# Tuning a nanobody against a RelE/ParE family toxin

The surface this nanobody covers is mostly helix, bordered by loops and a little strand, with hydrophobic side chains lying among charged ones. It belongs to a bacterial RelE/ParE family toxin from a type II toxin-antitoxin system.

Target sequence: MIRSYRDRQARRIAERRRVRKFPEDIQIRAQIKLMILNNAKSLEDLRKPPGNRLEALTGDRTGQHSIRINDQWRICFVWSGEDAYDVEIVDYH

Starting nanobody: EVQLVESGGGVVQPGGSLRLSCAASGFTSNILAMYWYRQAAGIERELIASILLDDSAWYVDSVKGRFTISRDNSENTMYLQMNSLRAEDTGLYYCAAFIEDRSSDNYLQKYWGQGTLVTVSS

In silico complex, binder last:
């Protein structure tokens, strides 16, 4: 379950509020991915669908994981227990 | 082959009701989200309602309180209950679905239905 957000945009998208900054298709994809993250009970649940490309991050983001919205955008988060923290949408152009 | 088939459109008087259905078939993966769009003449297609795999629903402001989206998981069918219909609700109603696409490996694939016509007139 998502317990906290790092950015307001991720929170607004999770609440299904319009975020003018994102194209409609990107916002729709982000909503689906955030729903998957909120319903996951473990990191293994996030390996499905395989397009999530679950990844443990390194460097400045060590301790975080990501799942992909598309080739450019990812959702980054800290996983602990059955919960996700500091959820954020990140541009990985 | 993935198919989405809308039904339930027709002609109705203002204040009337219709129930649209969207039946999905021809897939082996989960449907992650389903959507209703409408298109009035001369206007771009508009997203009006969505339902996600967890049954959470969203509506555009112009239909809130009048339309209800739902789905039957056992039938892979989505419904749109339309009440208190108005002339401005006239248009072609499309369903869409996002399904995991094995040929794309890493991405959701969007599929469209053919549309069902709703006409609200006196």
């Amino acid at each position: 379950m998502i317990r906290s957000y790092r950015d307001r945009q991720a929170r607004r998208i999770a609440e299904r509020r319009r975020v003018r900054k994102f194209p409609e298709d990107i916002q729709i994809r982000a909503q689906i991915k955030l729903m998957i993250l909120n319903n996951a009970k473990s990191l293994e649940d996030l390996r499905k669908p395989p397009g999530n490309r679950l990844e443990a991050l390194t460097g400045d983001r060590t301790g975080q994981h990501s799942i992909r919205i598309n080739d450019q955008w990812r959702i980054c988060f800290v996983w602990s227990g059955e919960d996700a923290y500091d959820v954020e949408i990140v541009d990985y152009h | 082959e993935v198919q989405l088939v809308e039904s339930g459109g027709g002609v109705v008087q203002p204040g009337g009701s219709l129930r649209l259905s969207c039946a999905a078939s021809g897939f082996t993966s989960n449907i992650l989200a389903m959507y209703w769009y409408r298109q009035a003449a001369g206007i771009e297609r508009e997203l009006i309602a969505s339902i996600l795999l967890d049954d959470s629903a969203w509506y555009v402001d112009s239909v809130k309180g009048r339309f209800t989206i739902s789905r039957d998981n056992s039938e892979n069918t989505m419904y749109l209950q339309m009440n208190s219909l108005r002339a401005e609700d006239t248009g072609l109603y499309y369903c869409a679905a996002f399904i995991e696409d094995r040929s794309s490996d890493n991405y959701l694939q969007k599929y469209w239905g053919q549309g069902t016509l709703v006409t609200v007139s006196s």

Every effect described here comes from how a structure prediction model rates its own modelled interface, and none has been confirmed by experiment. Each step mutates the best nanobody so far, called the parent, and is compared with it. CDR1, CDR2 and CDR3 are the nanobody's binding loops, and residues are numbered sequentially along each chain rather than by an antibody scheme.

## Step 1: Position 107

Asparagine in place of Tyr107 in CDR3 is predicted to be harmless but no improvement, so the parent stays. The tyrosine only grazes target Gly51, and the asparagine finds no lasting partner, which suggests that the ring contributes little here. Elsewhere, new contacts with target Arg29, Asn39 and Arg53 appear, while the backbone of binder Ser56 loses its hydrogen bond to target Arg16.

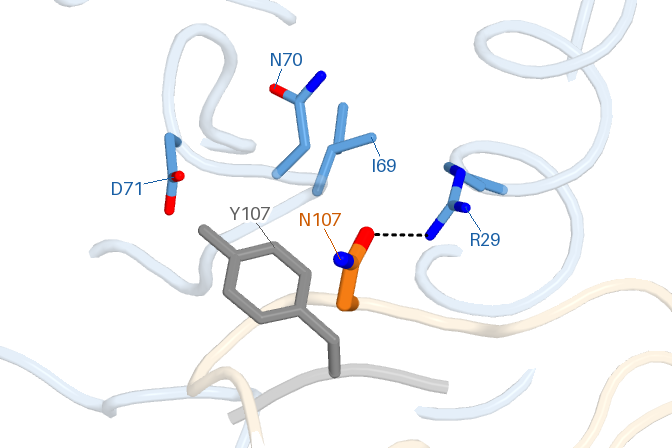
Asparagine (orange) in place of Tyr107 (gray), with target Arg29, Ile69, Asn70 and Asp71 in blue. The close-ups each come from a single predicted structure, whose polar contacts are dashed; a bond that most other predictions lack is treated as absent in the text.

## Step 2: Positions 52, 53, 56 and 108

Valines in place of Leu52 and Leu53, glycine in place of Ser56 and lysine in place of Leu108 are together expected to hurt badly. In the parent, both CDR2 leucines rest against target Met35, Ser56 hydrogen-bonds to target Arg16, and Leu108 in CDR3 brushes target Arg29 and Ile32. The variant cannot be placed reliably. Shorter side chains may loosen the packing, and lysine may be repelled by the nearby arginine, but these effects cannot be separated.

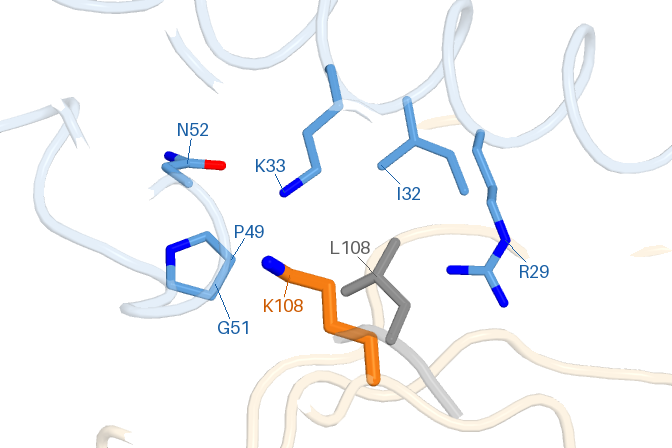
Lysine in place of Leu108, overlaid on the parent's pose near target Arg29, Ile32 and Lys33.

## Step 3: Position 52

Lysine in place of Leu52, on its own, underperforms by a wide margin in silico. The leucine lies against target Arg16 and Met35, and with lysine no dependable binding mode emerges. A likely reason is that the site suits a hydrophobic side chain: a positive charge would have to shed water beside a methionine while facing another positive charge.

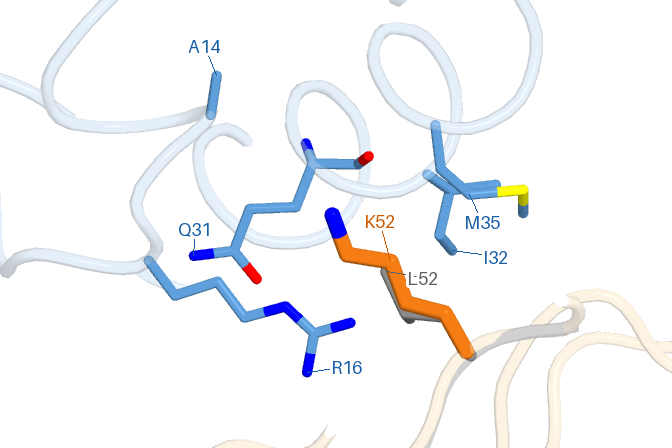
Lysine in place of Leu52, overlaid on the parent's pose near target Arg16, Ile32 and Met35.

## Step 4: Position 58

Tyrosine in place of Trp58 in CDR2 is expected to make little difference and is not kept. Tryptophan both leans on target Arg16 and hydrogen-bonds to its backbone. Tyrosine retains only the packing, while binder Leu108 settles against target Arg29. The hydrogen bond therefore looks dispensable when an aromatic ring still covers Arg16.

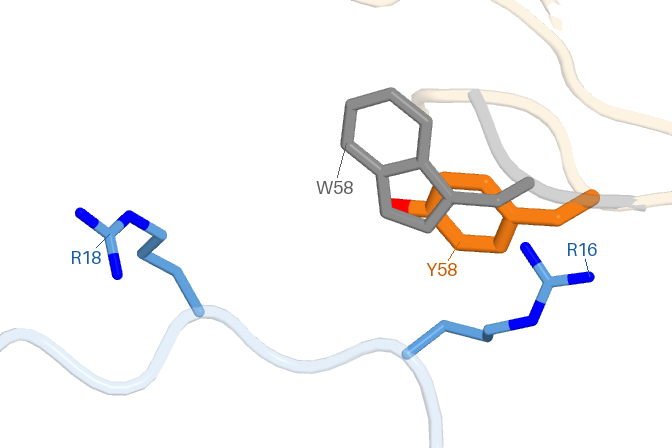
Tyrosine in place of Trp58, beside target Arg16 and Arg18.

## Step 5: Positions 56, 57, 107 and 108

Proline in place of Ser56, leucine in place of Ala57, lysine in place of Tyr107 and glutamine in place of Leu108 are predicted to be harmful as a set. Ser56 hydrogen-bonds to target Arg16 through both backbone and side chain, whereas the other three touch the target only lightly. The variant's position is uncertain. Proline, with neither a hydroxyl nor a backbone NH, is one suspect, but any of the four could contribute.

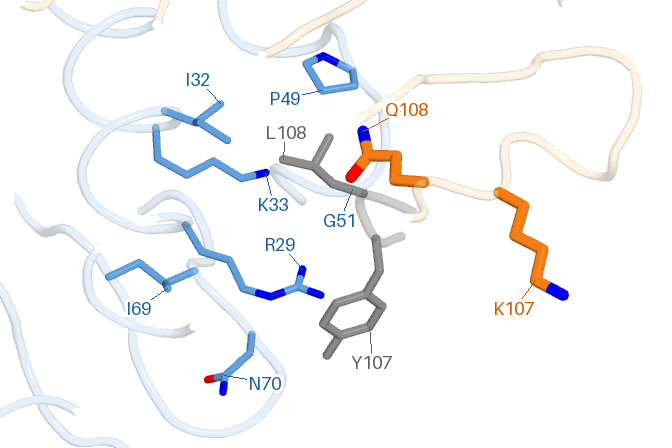
Glutamine in place of Leu108 and lysine in place of Tyr107, overlaid on the parent's pose near target Arg29, Ile32 and Gly51.

## Step 6: Positions 32, 50, 52 and 106

A variant with tryptophan in place of Leu32, phenylalanine in place of Ser50, isoleucine in place of Leu52 and aspartate in place of Asn106 underperforms in silico. In the parent, Leu32 of CDR1 meets target Ile32, Ser50 and Leu52 lie by target Arg16, and Asn106 skims target Gly51 and Arg53. Two bulky new rings might crowd the interface, but with all three loops altered and no trustworthy structure, the cause stays open.

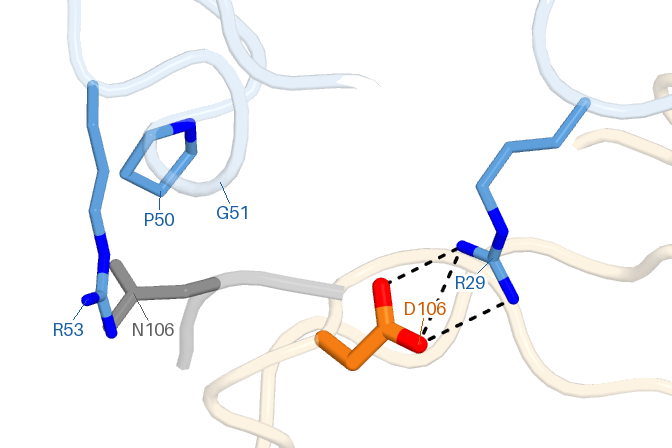
Aspartate in place of Asn106, with target Arg29, Pro50, Gly51 and Arg53.

## Step 7: Position 102

Proline in place of Arg102 in CDR3 is expected to help, and this variant becomes the parent. Neither residue holds a stable contact with the target, so contacts do not explain the gain. Proline may stiffen the loop in a useful shape, or removing a positive charge may ease the approach to an arginine-rich surface.

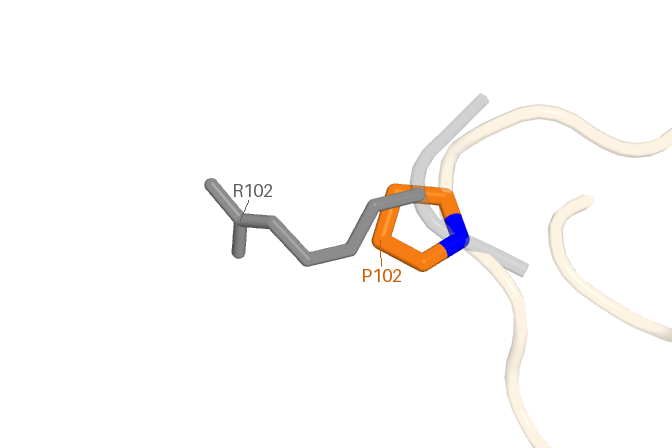
Proline in place of Arg102, with no target residue near enough to be drawn.

## Step 8: Position 100

Phenylalanine in place of Glu100 in CDR3 is predicted to be very harmful. The glutamate sits against target Pro49, and the variant has no well-defined placement. Aromatic rings often stack well on proline, so the result suggests that this spot lacks room for a ring or favors an acidic group.

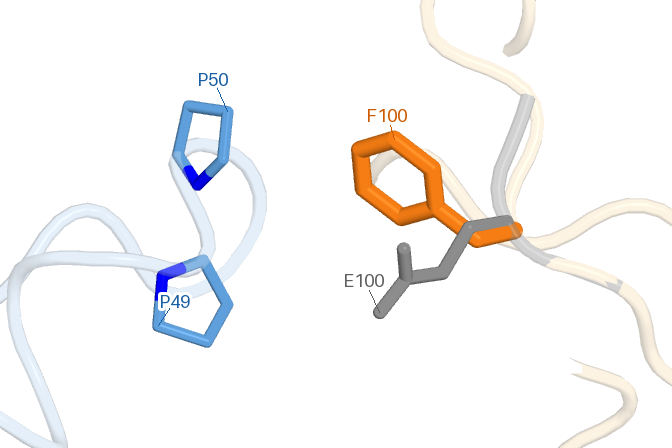
Phenylalanine in place of Glu100, next to target Pro49 and Pro50.

## Step 9: Position 98

Glutamate in place of Phe98 in CDR3 is expected to hurt severely. The phenylalanine covers target Ile28 and Ile32, which lie one turn apart on a helix, and the model finds no convincing complex for the variant. Burying a carboxylate against two isoleucines would be costly, as would losing the ring's broad packing surface.

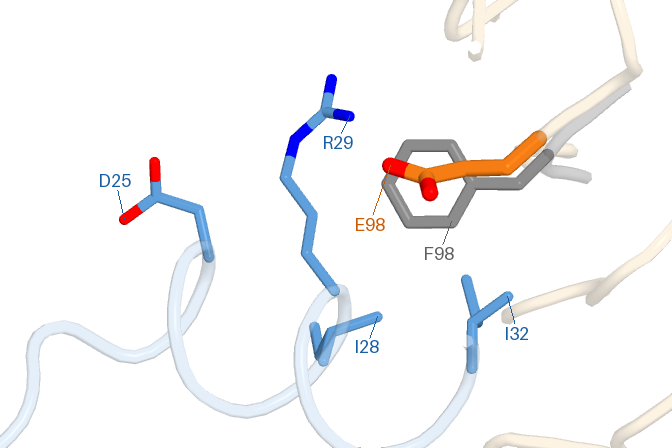
Glutamate in place of Phe98, with target Asp25, Ile28, Arg29 and Ile32.

## Step 10: Position 98

With glutamine in place of Phe98, the design underperforms heavily in silico. Again the ring that covers target Ile28 and Ile32 is gone, and the docking becomes unreliable. Since glutamine is neutral, charge alone seems unable to explain step 9. The position more likely needs a large, mostly nonpolar face.

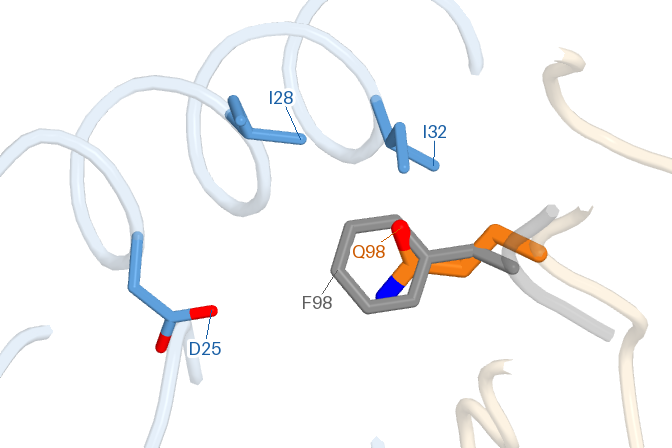
Glutamine in place of Phe98, with target Asp25, Ile28 and Ile32.

## Step 11: Position 106

Threonine in place of Asn106 in CDR3 is predicted to be harmful. In the current parent, the asparagine nestles against target Asn70, while threonine makes only glancing contact with target Arg29 and Gly51. Its shorter, branched side chain may fail to reach the target loop, or may change the shape of CDR3.

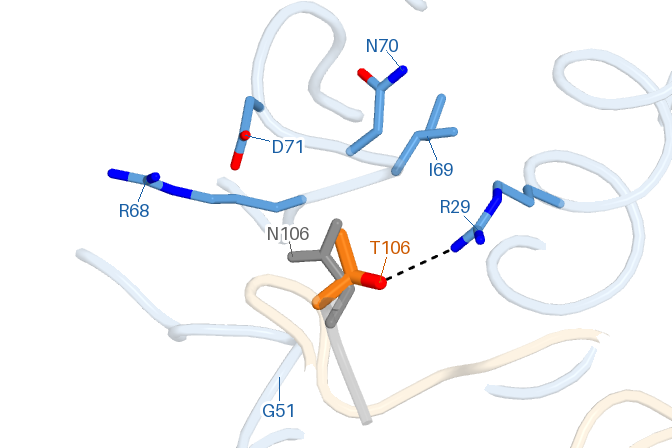
Threonine in place of Asn106, with target Arg29, Gly51, Asn70 and Asp71.

## Step 12: Position 100

Arginine in place of Glu100 is expected to hurt a great deal. The parent's contact with target Pro49 gives way to a complex the model cannot settle on. Arginine both reverses the charge and lengthens the side chain, so, as with phenylalanine, either added bulk or loss of the acid could be responsible.

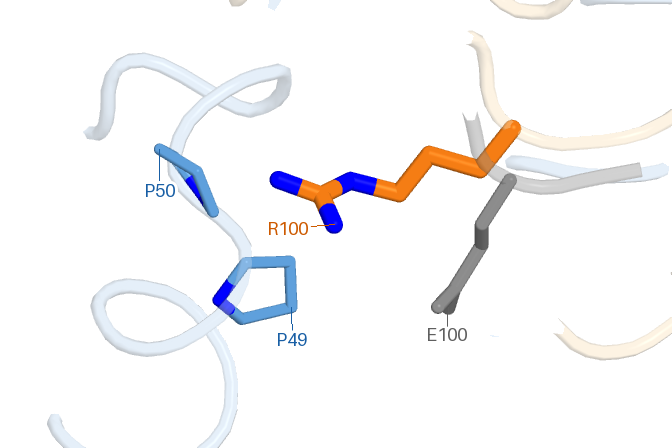
Arginine in place of Glu100, next to target Pro49 and Pro50.

## Step 13: Position 98

Tyrosine in place of Phe98 outperforms the parent in silico and is carried forward alongside Pro102. The ring still covers target Ile28 and Ile32, and the side chain now hydrogen-bonds to target Asp25, another turn along the helix. Read with steps 9 and 10, this suggests that polarity is welcome here when it comes as a hydroxyl on an intact aromatic ring.

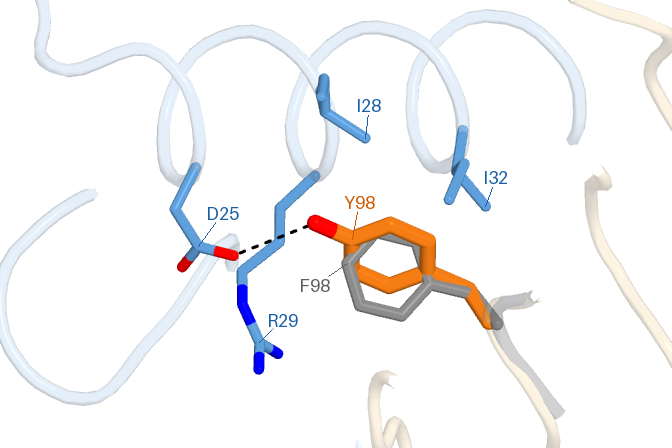
Tyrosine in place of Phe98, with target Asp25, Ile28, Arg29 and Ile32.

## Step 14: Positions 53, 58, 100 and 107

Combining tryptophan in place of Leu53, leucine in place of Trp58, glutamine in place of Glu100 and isoleucine in place of Tyr107 is predicted to be very harmful. All four parent residues engage the target: Leu53 at Met35, Trp58 at Arg16, Glu100 at Pro49, and Tyr107, by now, at Pro50 and Gly51. No reliable arrangement is found for the variant. Unlike step 4, this removes the aromatic ring at position 58, although that is only one candidate cause.

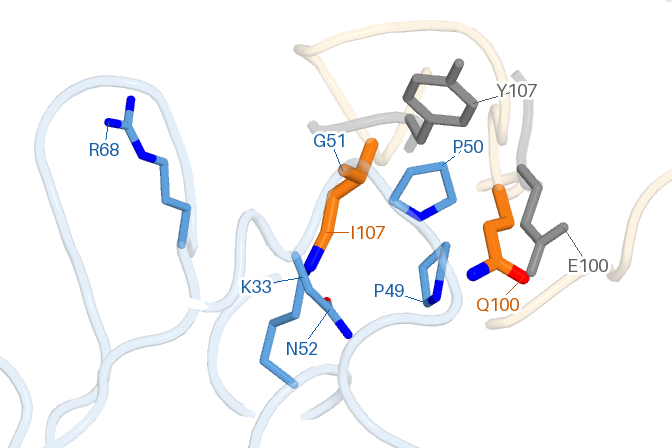
Isoleucine in place of Tyr107 and glutamine in place of Glu100, with target Pro49, Pro50 and Gly51.

## Step 15: Positions 33, 52, 53 and 105

Valine in place of Ala33, glutamate in place of Leu52, alanine in place of Leu53 and serine in place of Asp105 together underperform sharply in silico. In the parent, Ala33 of CDR1 fits against target Ile32, both leucines cover target Met35, and Asp105 sits close to the like charge of target Asp71. The variant's geometry is unresolved. Any relief from that repulsion is plausibly outweighed by disrupted hydrophobic packing, in line with step 3.

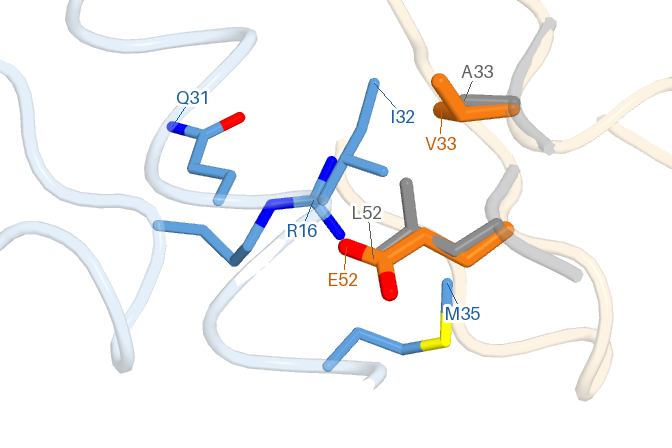
Glutamate in place of Leu52 and valine in place of Ala33, overlaid on the parent's pose near target Arg16, Ile32 and Met35.

## Step 16: Positions 100, 107, 108 and 110

Aspartate in place of Glu100, glycine in place of Tyr107, methionine in place of Leu108 and arginine in place of Lys110 are together expected to help greatly. All four CDR3 mutations pass into the new parent.

Asp100 stays against target Pro49 and adds a hydrogen bond to the backbone of target Gly51. Met108 keeps the leucine's backbone hydrogen bond to target Arg29 and lays its flexible side chain across target Arg29, Ile32 and Lys33. Arg110 forms a salt bridge with target Asp25, which the parent's lysine hardly reaches. Gly107 gives up the tyrosine's packing on target Pro50 and Gly51.

Elsewhere, binder Leu32 and Pro102 gain contact with target Pro49 and Pro50 respectively, and framework Tyr37 hydrogen-bonds to target Glu24. The like-charge pairing with target Asp71 disappears, as does the packing on target Asn70. The loop seems to fit better overall, but no single mutation can take the credit.

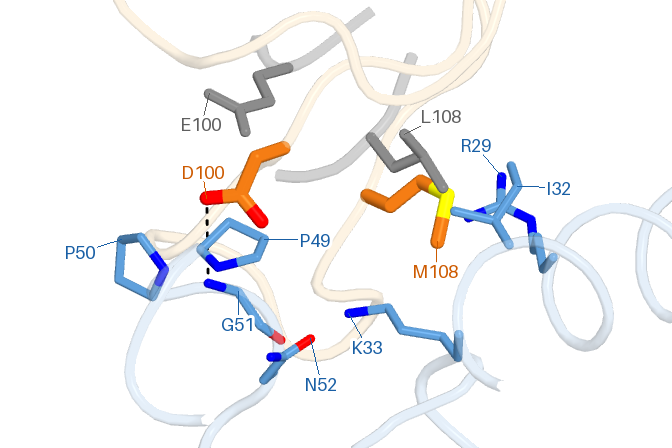
Methionine in place of Leu108 and aspartate in place of Glu100, with target Arg29, Ile32, Lys33, Pro49 and Gly51.

## Step 17: Position 108

Valine in place of Met108 is predicted to be very harmful, so methionine stays. The backbone hydrogen bond to target Arg29 survives, but the packing along target Arg29, Ile32 and Lys33 vanishes. Binder Pro102 and Ser104 also lose hydrogen bonds to target Arg53, and binder Asp105 its bond to target Asp71, although binder Asn106 returns to target Asn70. Valine is probably too short to span the helix surface and brace the rest of CDR3.

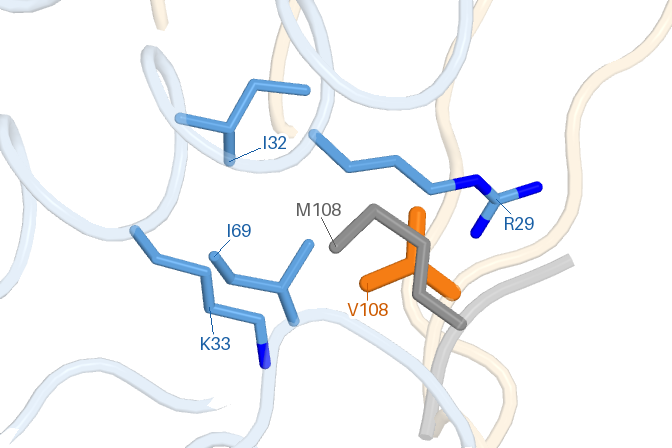
Valine in place of Met108, with target Arg29, Ile32, Lys33 and Ile69.

## The resulting design

The best design is the one from step 16, which far outperforms the starting nanobody in silico and has a confidently modelled interface. Its new residues are Tyr98, Asp100, Pro102, Gly107, Met108 and Arg110.

Final nanobody: EVQLVESGGGVVQPGGSLRLSCAASGFTSNILAMYWYRQAAGIERELIASILLDDSAWYVDSVKGRFTISRDNSENTMYLQMNSLRAEDTGLYYCAAYIDDPSSDNGMQRYWGQGTLVTVSS

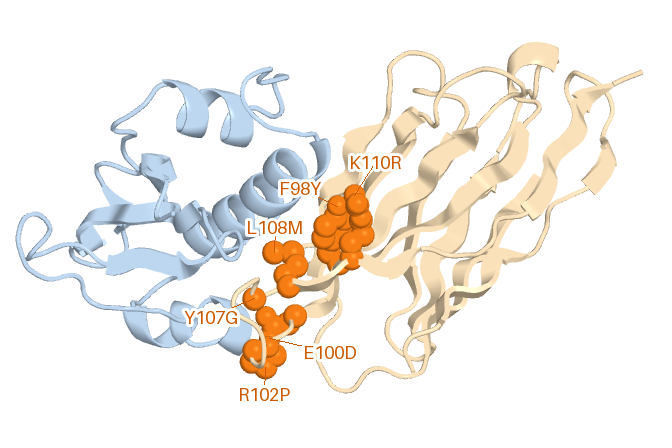
The final complex, with the target in pale blue, the nanobody in pale orange and the side chains that differ from the start as orange spheres.

## What this target wants from a binder

The predictions favor hydrophobic cover for target Ile28, Ile32 and Met35. On the binder, that means an aromatic ring at 98, preferably tyrosine to reach target Asp25, a long nonpolar side chain such as methionine at 108, and leucine at 52. Binder Leu32, Ala33, Tyr35 and Leu53 complete the patch, though none is tested alone. At binder position 58, tryptophan and tyrosine serve about equally against target Arg16.

Around that core, the favored design has a short acid at 100 facing the backbone of target Gly51, and arginine at 110 facing target Asp25, both supported only as part of a combination. Proline at 102 is preferred to arginine, asparagine at 106 is preferred to threonine, and position 107 can do without its ring.

The predictions argue against a charge at binder position 52, a polar side chain without a ring at 98, a bulky or positive residue at 100, and a short branched one at 108.